User: What surface of cytosolic carboxypeptidase 1-like protein does this nanobody cover?

Target sequence: MSKLKVVSEKSLTNNSRIVGLLAQLEKINTESAESDNARYVTSKILHLAQSQEKTRREMTAKGSTGMEVLLSTLENTKDLQTTLNILCILVELVSAGKFC

Starting nanobody: EVQLVESGGGVVQPGGSLRLSCAASGFPISSAMMYWYRQAAGIERELIASIGISGGLLYADSVKGRFTISRDNSENTMYLQMNSLRAEDTGLYYCVKQLRRYERGSRGRGVWGQGTLVTVSS

The predicted pose of the binder on its target:
Amino acid sequence: MSKLKVVSEKSLTNNSRIVGLLAQLEKINTESAESDNARYVTSKILHLAQSQEKTRREMTAKGSTGMEVLLSTLENTKDLQTTLNILCILVELVSAGKFC
Amino acid sequence: EVQLVESGGGVVQPGGSLRLSCAASGFPISSAMMYWYRQAAGIERELIASIGISGGLLYADSVKGRFTISRDNSENTMYLQMNSLRAEDTGLYYCVKQLRRYERGSRGRGVWGQGTLVTVSS
């Protein structure tokens, strides 16, 4: 009696990845002034926002912390690259045409 | 003066539930981003849940679906409902208020409570 378990799909949920990255930013905003960690995390968020409409929609959705976390990071950071990454993320969120 | 006091920790069996409270004073709890952190012995602190000023929520993957953050603005209190507890949830649980740039001085980026201990063991 052979039992073949067919596992369909290799879908990675983008919500899990973006949520984890946002949690890392919140930790930085609460605990540390280490701008190098925020640089890496914001670069990963930027990549997802550039490549995935679902990420853009989730970050701007009502009930999401996404925008608040980005703005808090912008307020806290002294790192130019982190600032540029966040500004680029914001441009992606606005220029993707999803306002409503 | 801004103060946060956690309560509700205790000993519980695996699969059990606890509800933690964070009583805030010195500011309206709805005016700041608020967090729950936990720390097990020998491990760095883990941010597990947050609630934003607009009410936006975020959970760490390790607790998503089992823990619920909420607040009651009329009681100026934040809560963490913890269900389906596991041994790895054992640790000291902290409530944290984010400090805005104008609030910081030498206090760093957050105001931390003293913590409430949660022990999940048989």
């Amino acid at each position: 009696m052979s039992k073949l378990k067919v596992v369909s799909e290799k879908s990675l949920t983008n919500n899990s990845r973006i949520v984890g990255l946002l949690a890392q930013l919140e930790k930085i905003n609460t605990e540390s002034a280490e701008s190098d960690n925020a640089r890496y995390v914001t670069s990963k968020i930027l990549h997802l926002a550039q490549s995935q409409e679902k990420t853009r929609r989730e970050m701007t959705a009502k009930g999401s912390t996404g925008m608040e976390v980005l703005l808090s990071t912008l307020e806290n950071t002294k790192d130019l690259q982190t600032t540029l990454n966040i500004l680029c993320i914001l441009v992606e969120l606005v220029s993707a045409g999803k306002f409503c | 003066e801004v103060q946060l006091v956690e309560s509700g920790g205790g000993v519980v069996q695996p699969g059990g539930s606890l509800r933690l409270s964070c009583a805030a004073s010195g500011f309206p709890i709805s005016s700041a981003m608020m967090y729950w952190y936990r720390q097990a012995a020998g491990i760095e602190r883990e941010l597990i849940a947050s609630i934003g000023i607009s009410g936006g929520l975020l959970y760490a993957d390790s607790v998503k679906g089992r823990f619920t953050i909420s607040r009651d603005n009329s009681e100026n209190t934040m809560y963490l409902q913890m269900n389906s507890l596991r041994a790895e949830d054992t640790g000291l649980y902290y409530c944290v208020k984010q400090l805005r740039r104008y609030e910081r001085g030498s206090r760093g980026r957050g105001v931390w409570g003293q913590g409430t201990l949660v022990t999940v063991s048989s």

Advisor: It covers a mostly helical surface formed by two stretches of the target. One includes hydrophobic V19, L22 and A23, followed by E26, K27, T30 and E31. The other runs from a loop at G63 through E68, S72, E75 and N76. Numbering is sequential along each chain, without an antibody scheme. The structures and every shift in binding come from computation, not measurement.

User: The first trial is R107F in the binder's CDR3, where the arginine has no lasting contact with the target. What happens?

Advisor: Predicted binding is about the same. The phenylalanine finds no steady partner either, which probably explains why trading a charge for a ring matters little. The starting design stays.

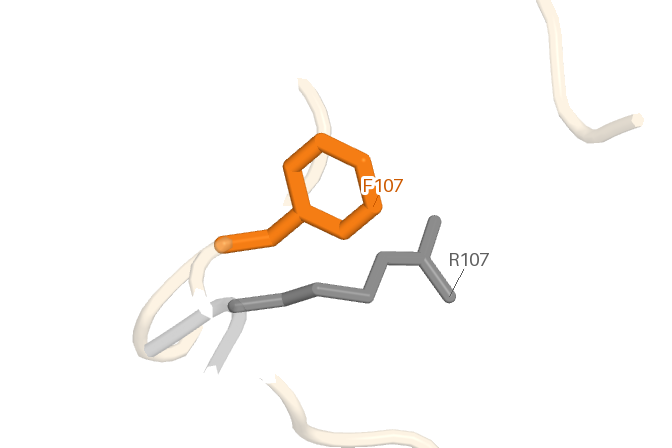
R107F is shown with the old side chain gray and the new one orange, while target residues, otherwise blue, are too distant to draw. Only one of the repeated predictions is pictured each time, with dashes for its possible hydrogen bonds; some don't hold up in repeat predictions, and the text doesn't count them.

User: What about L57H in CDR2? The leucine's backbone hydrogen-bonds to the backbone of target G63.

Advisor: Modelled binding hardly moves, so L57 stays. Histidine keeps that bond, which needs no particular side chain. Binder D61 also picks up contact with target S16, to no evident benefit.

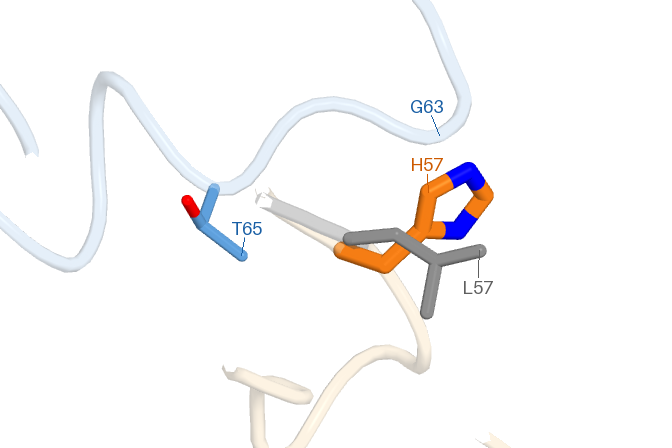
L57H is shown with target G63 and T65.

User: In CDR3, G110 only grazes target T30. How does G110A fare?

Advisor: Predicted binding is stronger, making this the best design so far. Alanine rests against T30, although binder Y37 stops packing there. The added methyl group probably fills a small gap.

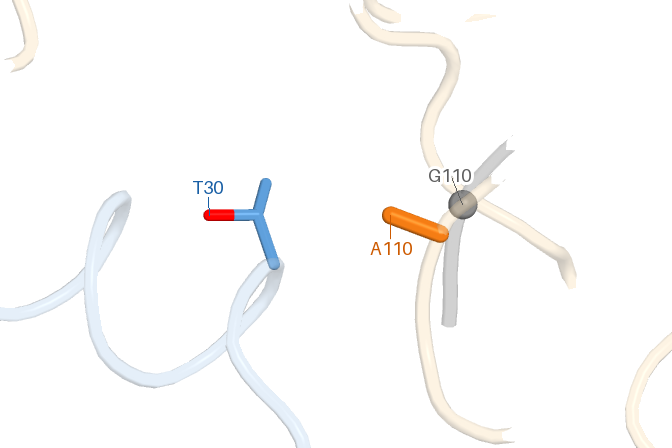
G110A is shown beside target T30.

User: With A110 in place, what does L57T do? The leucine still has its backbone bond to target G63.

Advisor: It strengthens predicted binding and is carried forward. Threonine keeps the same bond, while binder Y37 shifts its packing from target K27 to T30. A smaller, polar side chain may suit this loop, but the contacts offer no clear explanation.

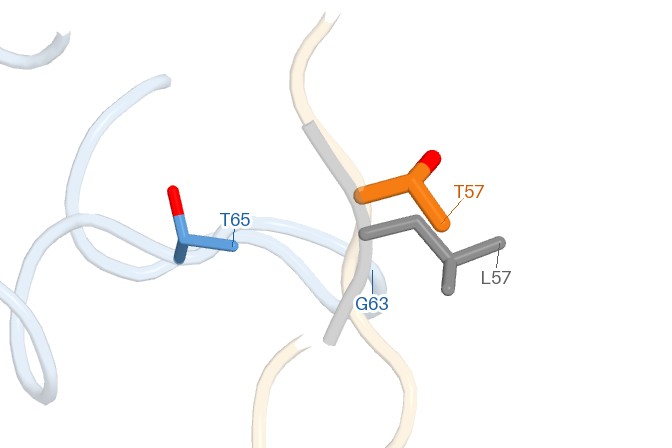
L57T appears with target G63 and T65.

User: I53 in CDR2 hydrogen-bonds through its backbone to target E68. What comes of I53R?

Advisor: Computed binding is level with the best design so far, so I53 stays. Arginine lies against E68 and forms salt bridges with it and target E75. However, the backbone bond goes, and binder R100 and R101 lose a salt bridge and a hydrogen bond to E75. The gains and losses may cancel.

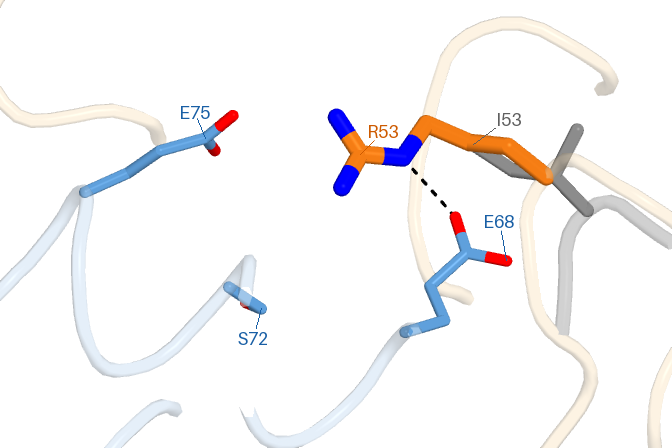
I53R is shown with target E68, S72 and E75.

User: L58 in CDR2 nestles against target V19, L22 and A23. What about L58W?

Advisor: Binding is predicted to be weaker, and the change is dropped. Of those residues, tryptophan touches only A23. Its broad, rigid ring probably fits this hydrophobic patch less well than leucine does.

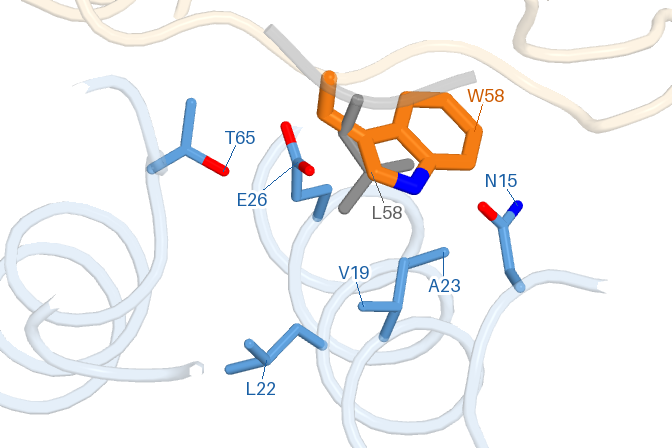
L58W appears among target N15, V19, L22, A23, E26 and T65.

User: A110G removes the binder methyl group resting on target T30. What follows?

Advisor: Predicted binding weakens, so A110 stays. Glycine makes a backbone hydrogen bond with T30 in place of the packing, while binder R104 and R109 lose bonds to target N76 and I28, respectively. This reversal supports the idea that the methyl group is useful.

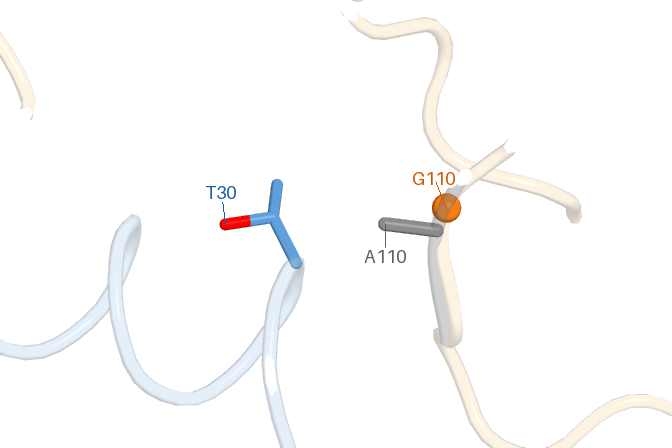
A110G is shown beside target T30.

User: R101 in CDR3 lies against target E75, with hydrogen bonds involving both backbones. How does R101Y do?

Advisor: The model gives weaker binding, and R101 is retained. Tyrosine still leans on E75 but loses the hydrogen bonds, while binder R109 gains contact with target S32. A flexible, positive side chain likely suits this acidic spot better.

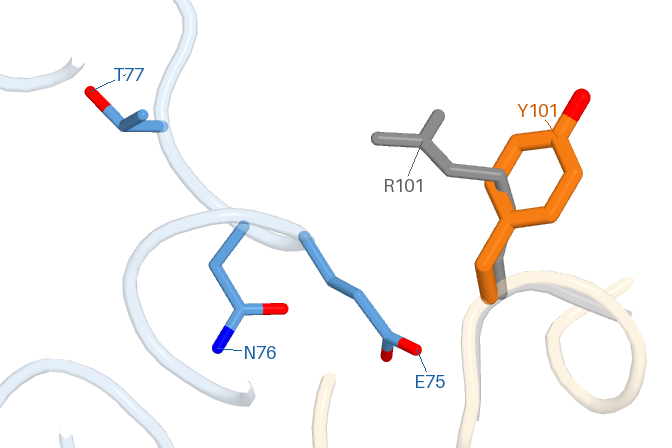
R101Y appears with target E75, N76 and T77.

User: And T57S, where the binder's threonine has the backbone bond to target G63?

Advisor: Predicted binding is essentially unchanged, so T57 stays. Serine loses the bond and only brushes target G63 and T65, while binder M33 and R109 gain contact with target V69 and N76, respectively. Having a small hydroxyl-bearing residue here may matter more than the bond itself.

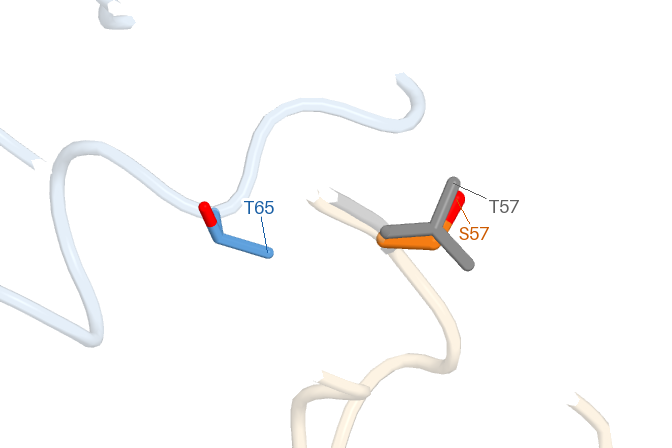
T57S is shown beside target T65.

User: M33 in CDR1 sits against target E68. What does M33Y do?

Advisor: It weakens predicted binding and is set aside. Tyrosine touches both E68 and target S72. Binder Q98 moves its hydrogen bond to the S72 backbone, and binder R101 loses its backbone bond to target E75. The stiffer ring may disturb its neighbours.

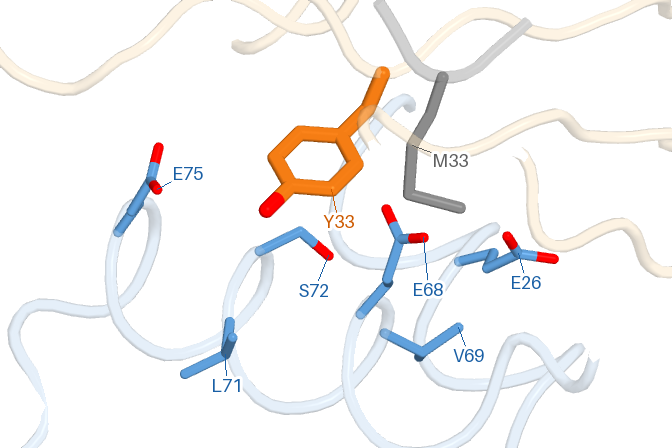
M33Y appears among target E26, E68, V69, L71, S72 and E75.

User: What happens with L58H, replacing the binder leucine that covers target V19, L22 and A23?

Advisor: Predicted binding is far weaker, so L58 stays. Histidine touches target V19 and T65 and hydrogen-bonds to E26, but leaves L22 and A23. A polar bond apparently cannot make up for the lost hydrophobic fit.

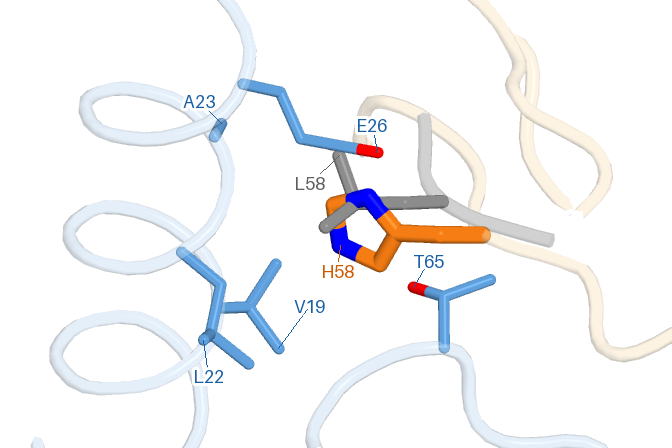
L58H is shown with target V19, L22, A23, E26 and T65.

User: S106 in CDR3 makes no persistent contact with the target. What about S106G?

Advisor: There is little difference in predicted binding, and the change is not kept. Glycine also has no stable contact, suggesting that this position contributes little to the interface.

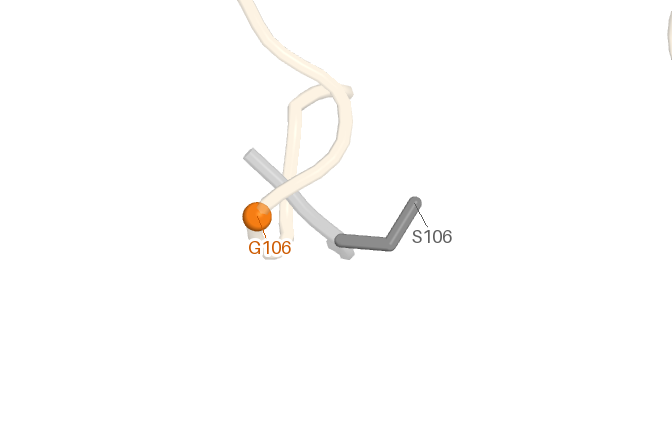
S106G is shown with no target residue near enough to draw.

User: How does A110D fare, where the binder's alanine rests on target T30?

Advisor: Modelled binding is much weaker, and A110 remains. The nanobody can no longer be placed reliably on the target, so there are no contacts to interpret. Aspartate may be too large for the gap, and its charge could be unwelcome near target E31.

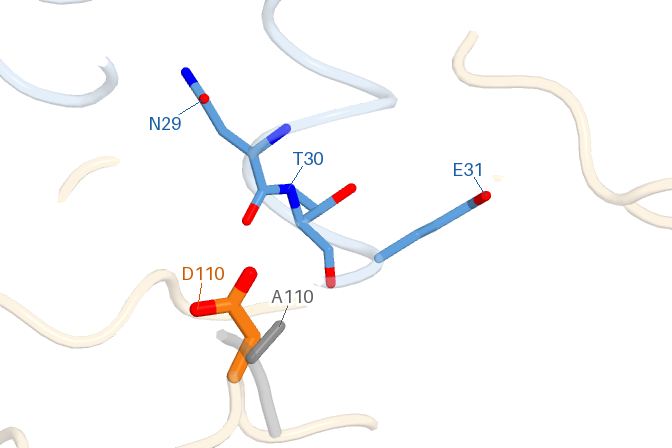
A110D appears with target N29, T30 and E31.

User: G56 in CDR2 lightly brushes target G63, S64 and T65. What comes of G56H?

Advisor: Far weaker binding is predicted, so G56 stays. No dependable arrangement of the complex emerges. Histidine may crowd the target loop, or CDR2 may need a backbone shape that glycine adopts more easily.

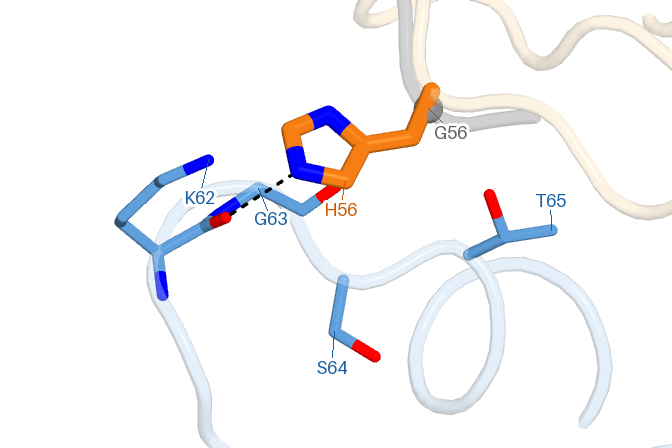
G56H is shown with target K62, G63, S64 and T65.

User: What about I53W? The binder's isoleucine has only its backbone bond to target E68.

Advisor: Predicted binding is stronger, and this becomes the best design so far. Tryptophan keeps the backbone bond, adds a side-chain hydrogen bond to E68 and lies against target E68 and L71, though binder Q98 loses a bond to target S72. The indole probably helps by offering both a broad nonpolar face and an NH donor, without competing for target E75 as arginine seems to.

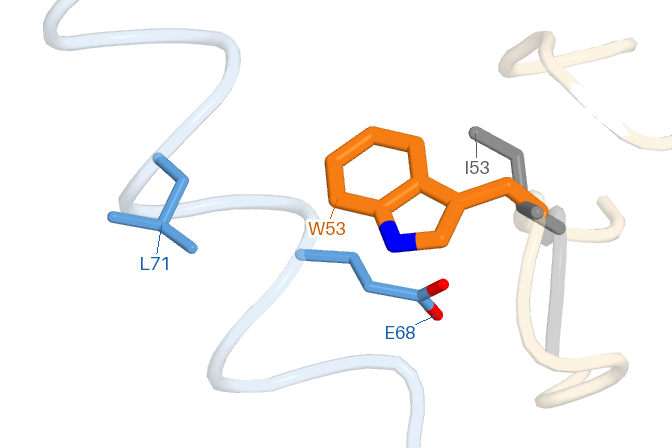
I53W appears with target E68 and L71.

User: Next door, binder S54 hydrogen-bonds to target E68 through both backbone and side chain. What does S54R do?

Advisor: Computed binding holds about steady, so S54 stays. Arginine keeps the backbone bond and rests on E68, but the side-chain bonds from binder positions 53 and 54 disappear. A new salt bridge between binder R109 and target E34 may help offset that.

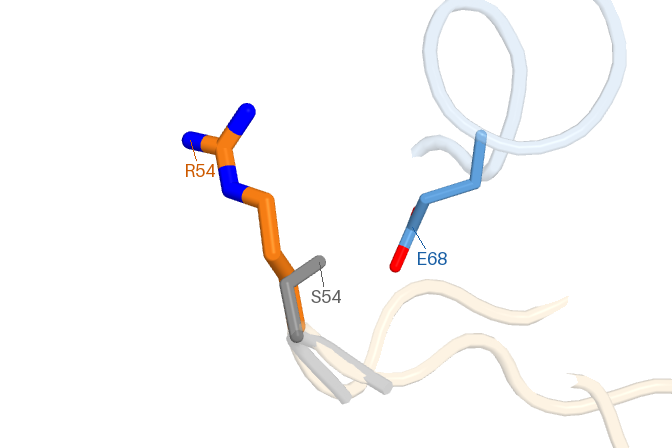
S54R is shown beside target E68.

User: Which design is best overall?

Advisor: It is the one carrying G110A, L57T and I53W. Its predicted binding is far stronger than that of the starting design, and its interface is modelled with confidence.

Final nanobody: EVQLVESGGGVVQPGGSLRLSCAASGFPISSAMMYWYRQAAGIERELIASIGWSGGTLYADSVKGRFTISRDNSENTMYLQMNSLRAEDTGLYYCVKQLRRYERGSRGRAVWGQGTLVTVSS

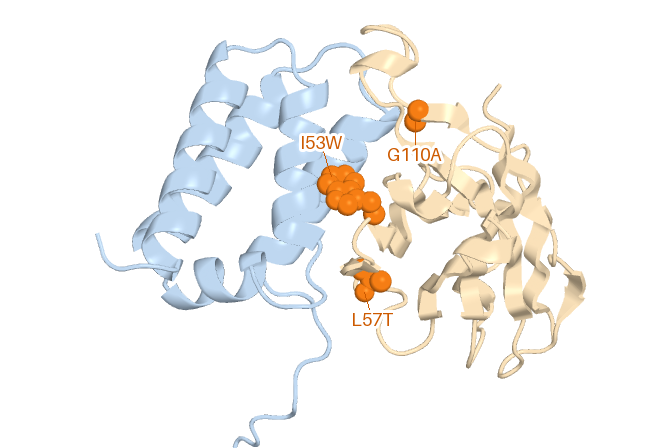
The whole final complex is shown with the target pale blue, the binder pale orange and the changed side chains as orange spheres.

User: What does this target want from a binder?

Advisor: The predictions favor closely fitting side chains: leucine at binder position 58 on target V19, L22 and A23, alanine at 110 against target T30, and tryptophan at 53 across target E68 and L71. Beside the target's G63 loop, they favor glycine at binder position 56 and a small hydroxyl-bearing residue at 57. Flexible M33 suits target E68, and R101 suits target E75. Binder Y35, Y37, R100 and R109 also line the interface, though no trial changes them.

The predictions argue against tryptophan or histidine at binder position 58, histidine at 56, aspartate or glycine at 110, and tyrosine at 33 or 101. Extra arginine at 53 or 54 brings no clear gain despite the acidic surface, nor do the changes at 106 and 107, which lack steady contact with the target.